# Side-chain swaps in a minibinder against a CoA-binding domain-containing protein

The target is a CoA-binding domain-containing protein.

Target sequence: MQDLINEFISQKRFAIVGATDDPQKYGNEIFKNLRSRGYEVYPVNPRLKELEGSKCYPTLSDIPVKVDVVDIVVPPTVAEEVVKEAKRLGLECIWLQPGAESEAIVSFCQENGMKVVYNVCVMMN

Starting binder, the first reference: GLEPISREDANRMLAFIIREPDYADEYPDARVSEADRAWLRRNRERFLRFLEENVGSDFFSRRLDRLLQ

Predicted structure:
């Protein structure tokens, strides 16, 4: 797991699925953290057009570049649909934040040749 | 350290303090069980110390306290 974590944090383009403008939510804290570390962040939230000066995309498919890491900050039932979309887009690097993972999602990623990091918070790595 | 916390326990704690406050209004299955809440309460001091040592803000600490109120 640590080698995979090191690979993911060495990348540049992060989609943040579940990024939000609510400062009491985890998706807001993650967005601020990754941006402050110099990552190219692509917030995904169907209810927002913009997040703190960055364009916000309704879905992963709407991001106009191929991101390196899909960082998932939504509940497991939503996260299942996100990883299926990531597969369709050829996005191979999935990071499930605490609270987003399930055994089914991890199995889906592994069965489809997708690298998956789980049970670790990106803000502590 | 006084009582090291395993990476597994730390991640489990984080999942609980995110899941209910952020998701339970729209996704009732995100609610933390009584048994898990009791586990968090038994380990509250260890978890607060871990968060203080590993996170530069009180975001997670405030969530832990709110969940245990």
């Amino acid at each position: 797991m640590q080698d995979l974590i090191n690979e993911f944090i060495s990348q540049k383009r992060f989609a943040i699925v579940g990024a939000t403008d609510d400062p009491q939510k985890y998706g807001n804290e993650i967005f601020k953290n990754l941006r402050s570390r110099g990552y190219e962040v692509y917030p995904v939230n169907p209810r927002l057009k913009e997040l703190e000066g960055s364009k916000c995309y309704p879905t992963l498919s709407d991001i106009p570049v191929k991101v390196d890491v899909v960082d998932i900050v939504v509940p497991p039932t939503v996260a299942e649909e996100v990883v299926k979309e990531a597969k369709r887009l050829g996005l191979e690097c999935i990071w499930l934040q605490p609270g987003a993972e399930s055994e089914a999602i991890v199995s889906f990623c592994q069965e489809n040749g997708m690298k998956v990091v789980y049970n670790v918070c990106v803000m502590m790595n | 350290g006084l009582e090291p916390i395993s990476r597994e326990d730390a991640n489990r704690m984080l999942a609980f303090i995110i899941r209910e406050p952020d998701y339970a209004d729209e996704y009732p299955d995100a609610r933390v069980s009584e048994a898990d809440r009791a586990w968090l309460r038994r380990n509250r001091e260890r978890f607060l110390r871990f968060l203080e040592e590993n996170v530069g803000s009180d975001f997670f600490s405030r969530r832990l306290d709110r969940l245990l109120q």

All structures and outcomes here are computational predictions about the interface, not measurements.

## R to L at position 37

The binder's R37, in helix 2, has no lasting contact with the target. Swapping it for leucine is predicted to be harmful, so the reference stays. L37 does not engage the target either, and the contacts leave the result unexplained.

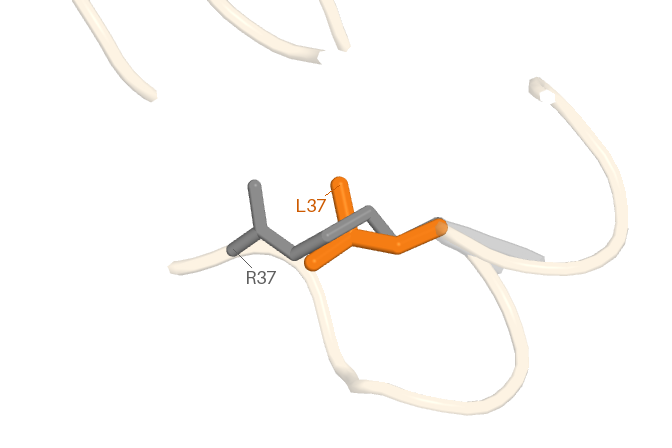
R to L at position 37, with the old side chain gray and the new one orange; target residues, otherwise blue, are too distant to appear. In every panel, a dashed line is a polar contact in that particular model; the text follows the consensus of the predictions, so the two can differ.

## P to L at position 21, Y to F at 23, V to I at 55

In helix 1, P21 has no regular partner, while Y23 hydrogen-bonds to the target's V73 backbone and lies against its V74 and P75. V55, in helix 2, touches target M124. The triple mutant has higher predicted affinity and becomes the reference.

F23 rests against target V73, V74, P75 and G99, L21 grazes target Q24 through Y26, and I55 still meets M124. The largely nonpolar patch may suit a ring without a hydroxyl, but no swap can be credited alone.

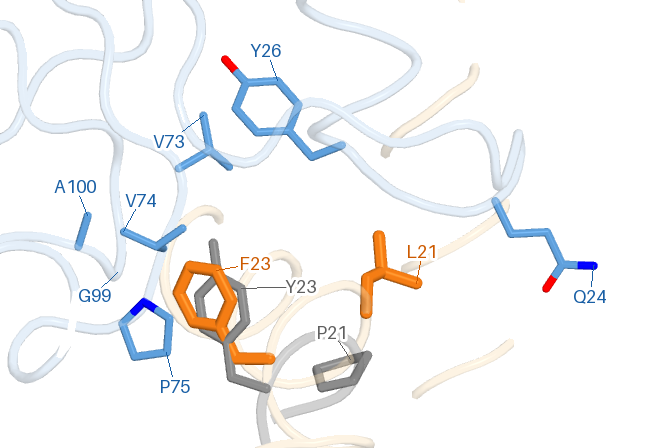
Y to F at position 23 and P to L at 21, with target Q24, Y26, V73, V74, P75 and G99.

## A to G at position 15

A15, in helix 1, sets its methyl group against target P98. With glycine, the binder ranks worse, and alanine is kept. G15 only brushes target P98 and G99, and binder E26 loses its salt bridge to target R47. Glycine probably leaves a small gap and makes the helix less stable.

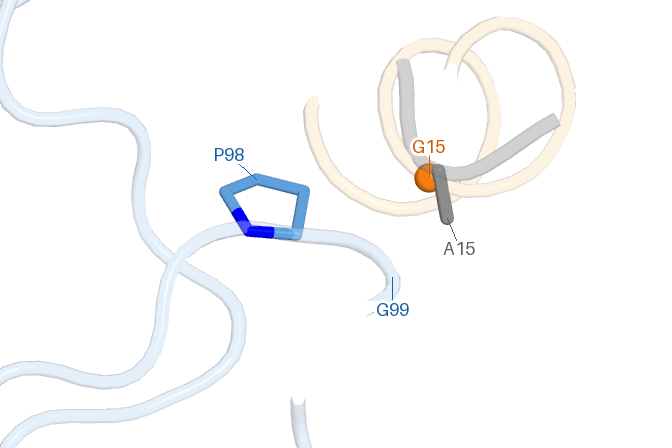
A to G at position 15, beside target P98 and G99.

## F to Y at position 59

F59, in helix 3, covers target Q24, K25, Y26 and E29. Tyrosine is expected to reduce affinity and is not adopted. Y59 hydrogen-bonds to the target's Y26 backbone but lets go of Q24, and the salt bridge to target R47 disappears. The cost may come from these accompanying losses more than from the hydroxyl itself.

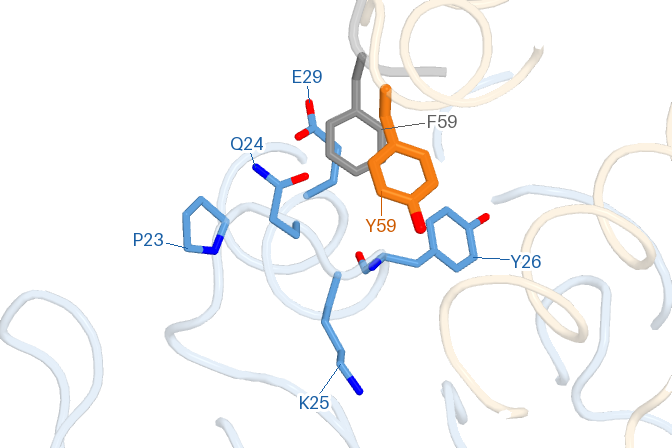
F to Y at position 59, with target P23 through Y26 and E29.

## L to I at position 14, F to N at 23, F to W at 59

L14, in helix 1, touches target P98. F23 occupies the patch around target V74, and F59 the one around target K25. This mutant is predicted to bind far more weakly and is dropped.

I14 meets target C121 and M124, while W59 keeps the old ring's partners and bonds to the target's P23 backbone. N23 offers only a hydrogen bond to the target's G99 backbone. Losing the nonpolar ring at 23 is a plausible cause, though it is not tested alone.

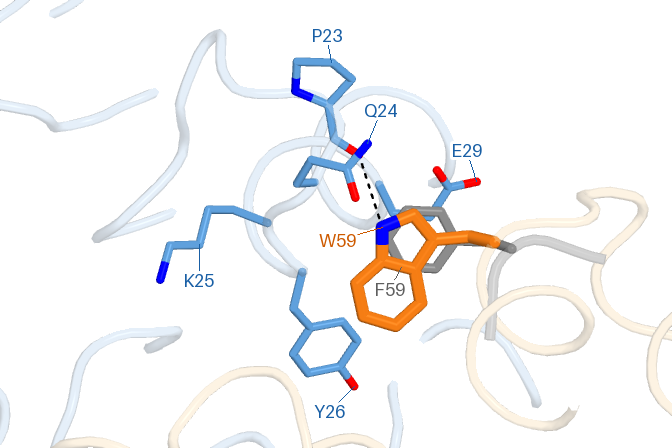
F to W at position 59, with target P23 through Y26 and E29.

## A to L at position 30

A30 sits in a binder loop without a consistent target partner. Leucine is predicted to be helpful, and this mutant becomes the reference. L30 reaches target P76, and binder R19 gains hydrogen bonds to the backbone of target G99 and E101. The longer side chain likely extends the interface by covering the proline's nonpolar ring.

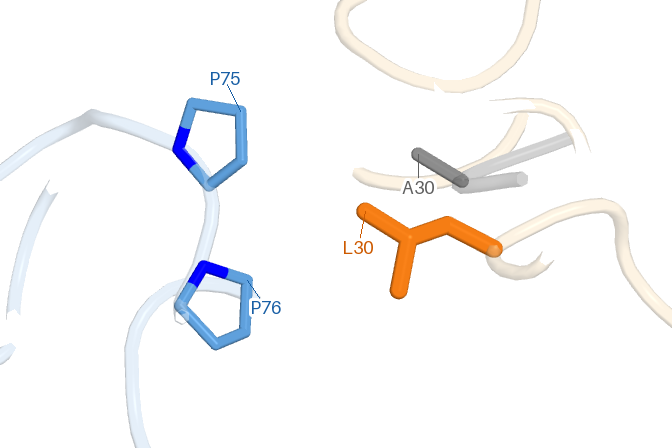
A to L at position 30, near target P75 and P76.

## D to E at position 22

D22, in helix 1, leans on target K25 and hydrogen-bonds to the backbone of target Y26. Predicted affinity is much lower with glutamate, so aspartate stays.

E22 keeps both interactions, but binder L14 leaves target P98 and binder R19 loses its bond to target G99, while new contacts form near the helix's start. Fitting an extra methylene into the same backbone bond may nudge the helix out of place.

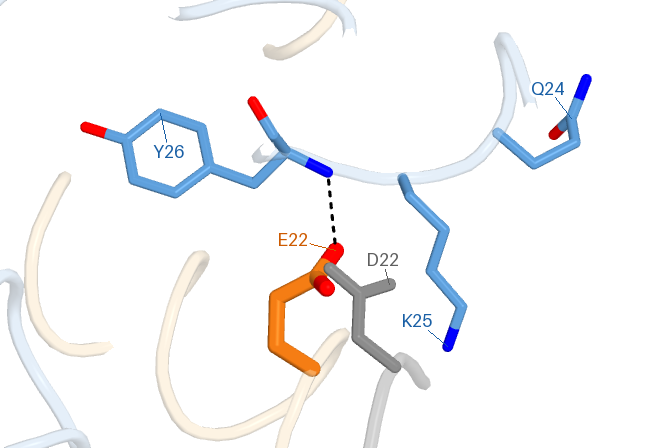
D to E at position 22, with target Q24, K25 and Y26.

## F to Y at position 60

F60, in helix 3, lies against target Y26. The tyrosine mutant ranks far worse and is set aside. Y60 touches the same residue, so the contacts offer no explanation. One possibility is that the hydroxyl is buried without a hydrogen-bond partner.

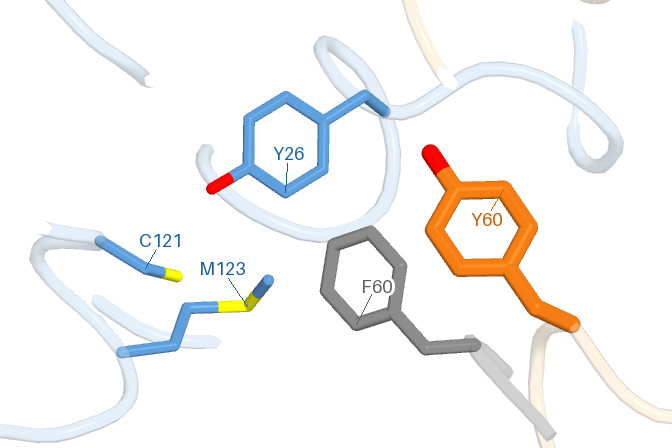
F to Y at position 60, with target Y26, C121 and M123.

## R to E at position 19, F to E at 59, R to K at 63

R19, in helix 1, bonds to the target backbone at G99 and E101, and R63, in helix 3, does so at Q24. F59 spans target Q24 through Y26 and E29. Together the swaps are expected to reduce affinity sharply, and none is kept.

K63 preserves the backbone bond, but E19 and E59 only skim the target. Losing the ring and placing negative charges near target E29 and E101 could both contribute.

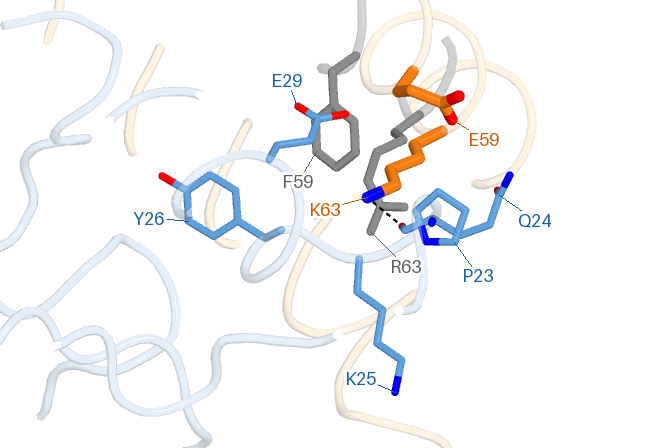
F to E at position 59 and R to K at 63, with target P23 through Y26 and E29.

## F to Q at position 59, R to N at 63

Neutral amides replace the ring that covers the patch around target K25 and the arginine that bonds to target Q24. The pair is predicted to be very harmful, leaving the reference unchanged.

Q59 touches target Q24 and E29 but misses K25 and Y26, and N63 seems too short to keep the backbone bond. This suggests that helix 3 needs coverage and reach, even when no acid is introduced.

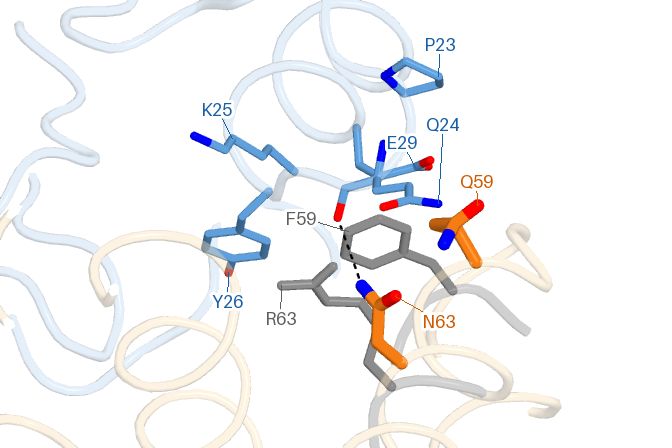
F to Q at position 59 and R to N at 63, with target P23 through Y26 and E29.

## L to I at position 14, L to V at 51

L14 now touches target P98 and C121, while L51, in helix 2, makes no persistent target contact. The double mutant is predicted to bind more tightly and takes over as the reference.

I14 adds target Y26, and V51 stays off the interface. Binder R7 and N11 pick up target M124 and V120, respectively, though some other contacts lapse. Isoleucine's branching may fit this surface better, or V51 may adjust how the helices sit together.

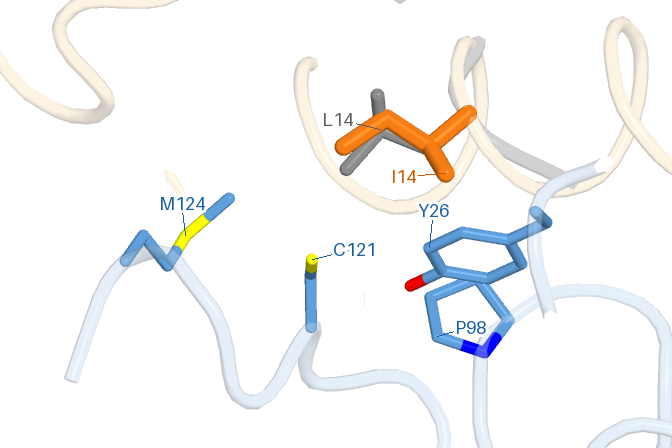
L to I at position 14, with target Y26, P98, C121 and M124.

## F to R at position 23, F to L at 60

F23 contacts target V74, P75 and G99, and F60 contacts target Y26, C121 and M123. Predicted affinity falls steeply, so both rings are retained.

Neither R23 nor L60 holds on to the target, and binder D22 and L30 lose their contacts too. A new salt bridge from binder D25 to target K25 does not compensate. Arginine probably suits the nonpolar patch poorly, and leucine may be too small to replace the ring.

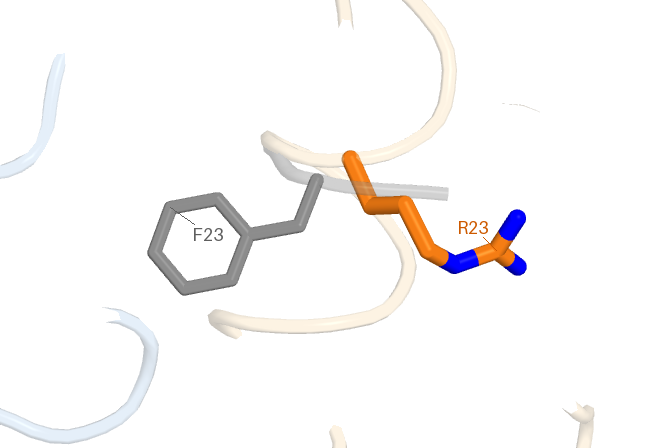
F to R at position 23, with the old binder overlaid on the new pose and no target residue near enough to show.

## F to Y at position 59, on the current reference

F59 still covers target Q24, K25, Y26 and E29, but the binder now carries I14, L30 and V51. This time tyrosine is predicted to be harmless, though without a gain, and F59 stays.

Y59 bonds to the target backbone from Q24 through Y26, while binder S57 loses its bond to target E29. Gains and losses may cancel. The effect of a swap can depend on the design that receives it.

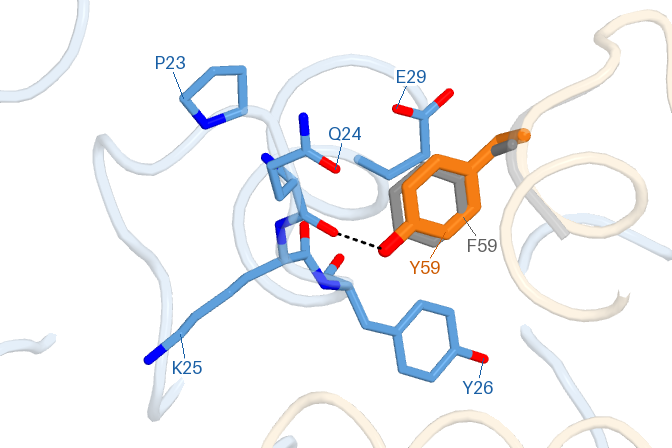
F to Y at position 59, beside target P23 through Y26 and E29.

## I to Y at position 18, L to Q at 30

I18, in helix 1, touches target Y26, and L30 covers target P76. The mutant ranks much worse and is discarded.

Y18 extends to target V73, G99 and A100 and bonds to the backbone of V73 and V74. However, Q30 gives up P76, and binder Y27 leaves target P75. The bulky ring may crowd the interface, the loop may lose its nonpolar hold, or both.

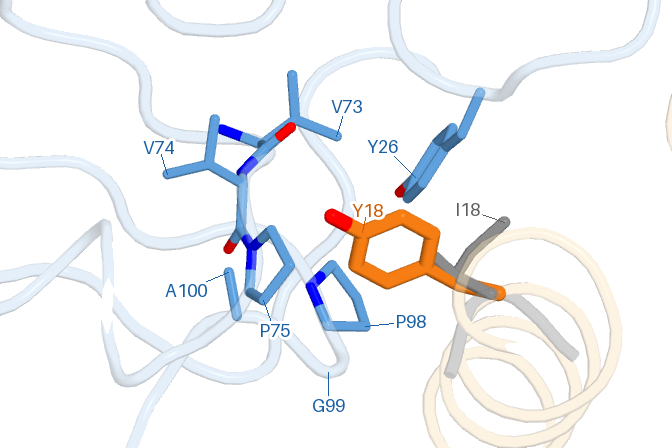
I to Y at position 18, with target Y26, V73 through P75 and P98 through A100.

## N to S at position 54

N54, in helix 2, makes only glancing contact with target M123 and M124. Serine leaves predicted affinity about the same, and the reference stands. S54 settles against M124, while small gains and losses appear elsewhere. This position seems peripheral enough to accept either polar residue.

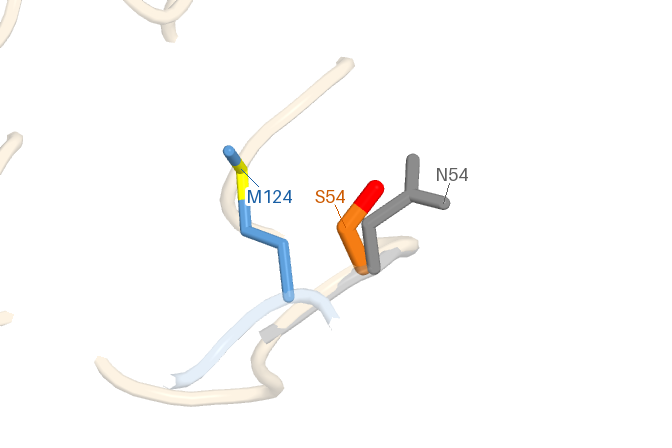
N to S at position 54, next to target M124.

## R to E at position 7, I to Q at 14, D to L at 22

Along helix 1, R7 bonds to the backbone of target M124, I14 touches target Y26, P98 and C121, and D22 bonds to the backbone of target Y26. The combination is predicted to be severely harmful and is not carried forward.

The binder shifts on the target. E7 and Q14 disengage, and L22 touches Y26 without the hydrogen bond. A likely problem is reversed chemistry: a polar group at a nonpolar site, and a hydrocarbon where an acceptor was.

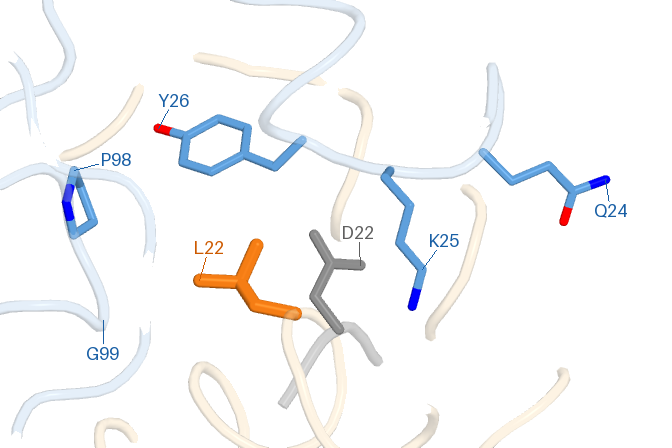
D to L at position 22, with target Q24, K25, Y26, P98 and G99.

## R to H at position 12, I to M at 55

R12, in helix 1, just reaches target N119, and I55 rests on target M123 and M124. This mutant ranks about level with the reference, which is kept. H12 hydrogen-bonds to N119 and M55 meets both methionines, but binder R7 and N11 lose packing against M124. These look like roughly even trades.

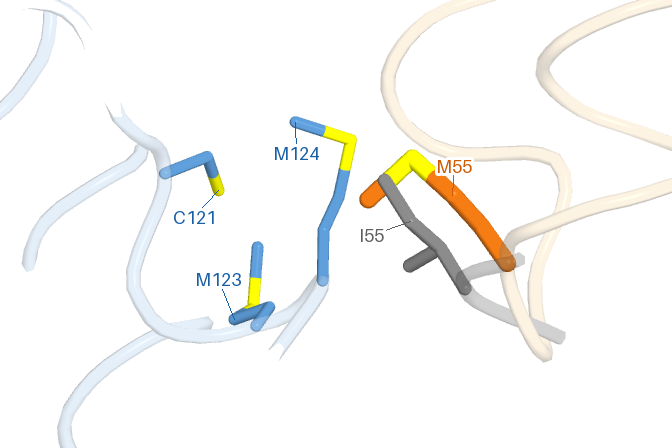
I to M at position 55, with target C121, M123 and M124.

## I to T at position 18

I18 sits against target Y26. Threonine is expected to enhance affinity, making this mutant the reference.

T18 keeps that contact. Binder N11 gains target P98 and a bond to the target's N119 backbone, and binder F23 regains target V73, although some contacts with target M124 and E29 fade. The smaller branched side chain may let its neighbours in helix 1 settle closer.

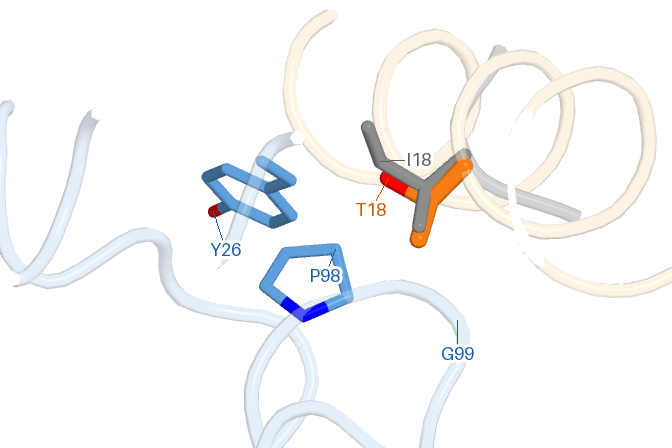
I to T at position 18, with target Y26, P98 and G99.

## R to D at position 7

R7 hydrogen-bonds to the backbone of target M124. Reversing its charge makes little difference to predicted affinity, and arginine stays. D7 has no stable target partner, while binder I14 gains contact with M124. The arginine's bond is probably dispensable, or offset by the new packing.

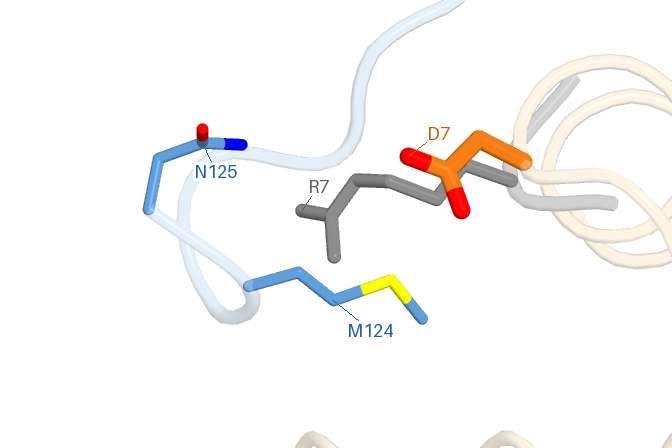
R to D at position 7, near target M124 and N125.

## The final design

The best design is the reference that gained T18. It also carries I14, L21, F23, L30, V51 and I55, ranks far better than the start, and has a confidently predicted interface.

Final sequence: GLEPISREDANRMIAFITRELDFADEYPDLRVSEADRAWLRRNRERFLRFVEENIGSDFFSRRLDRLLQ

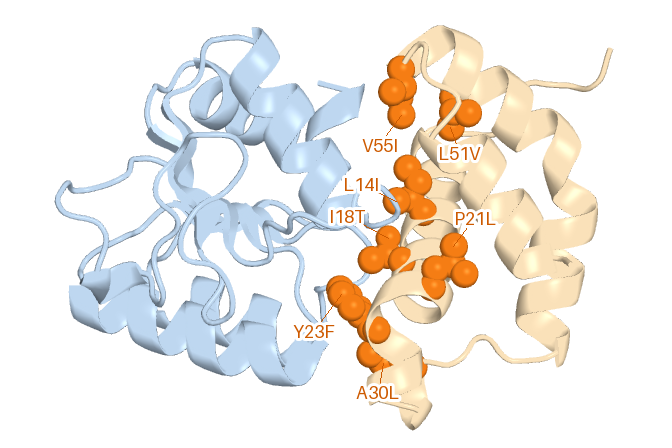
The final complex, with the target pale blue, the binder pale orange and side chains that differ from the start as orange spheres.

## What this target wants from a binder

The predictions favor phenylalanine at binder position 23 against target V73 through P75, at 59 across target Q24 through Y26 and E29, and at 60 against target Y26, C121 and M123. Tyrosine is neutral at best at 59 and very costly at 60. Every mutant that puts a nonaromatic residue at one of these positions ranks far worse, although each also carries other swaps.

Along helix 1, the predictions favor precise sizes: a short aspartate at 22 for the target's Y26 backbone, threonine at 18 beside that residue, and alanine at 15 on target P98. Leucine at 30 extends the interface to target P76. Nonpolar side chains also appear to suit 14, near target P98 and C121, and 55, on target M124, though that evidence comes from combined swaps. Binder positions 7, 12 and 54 tolerate some change.

The predictions argue against glycine at 15, glutamate at 22, leucine at 37, and tyrosine at 18 paired with glutamine at 30. They give little reward for new hydrogen bonds or salt bridges that come at the expense of close nonpolar fit.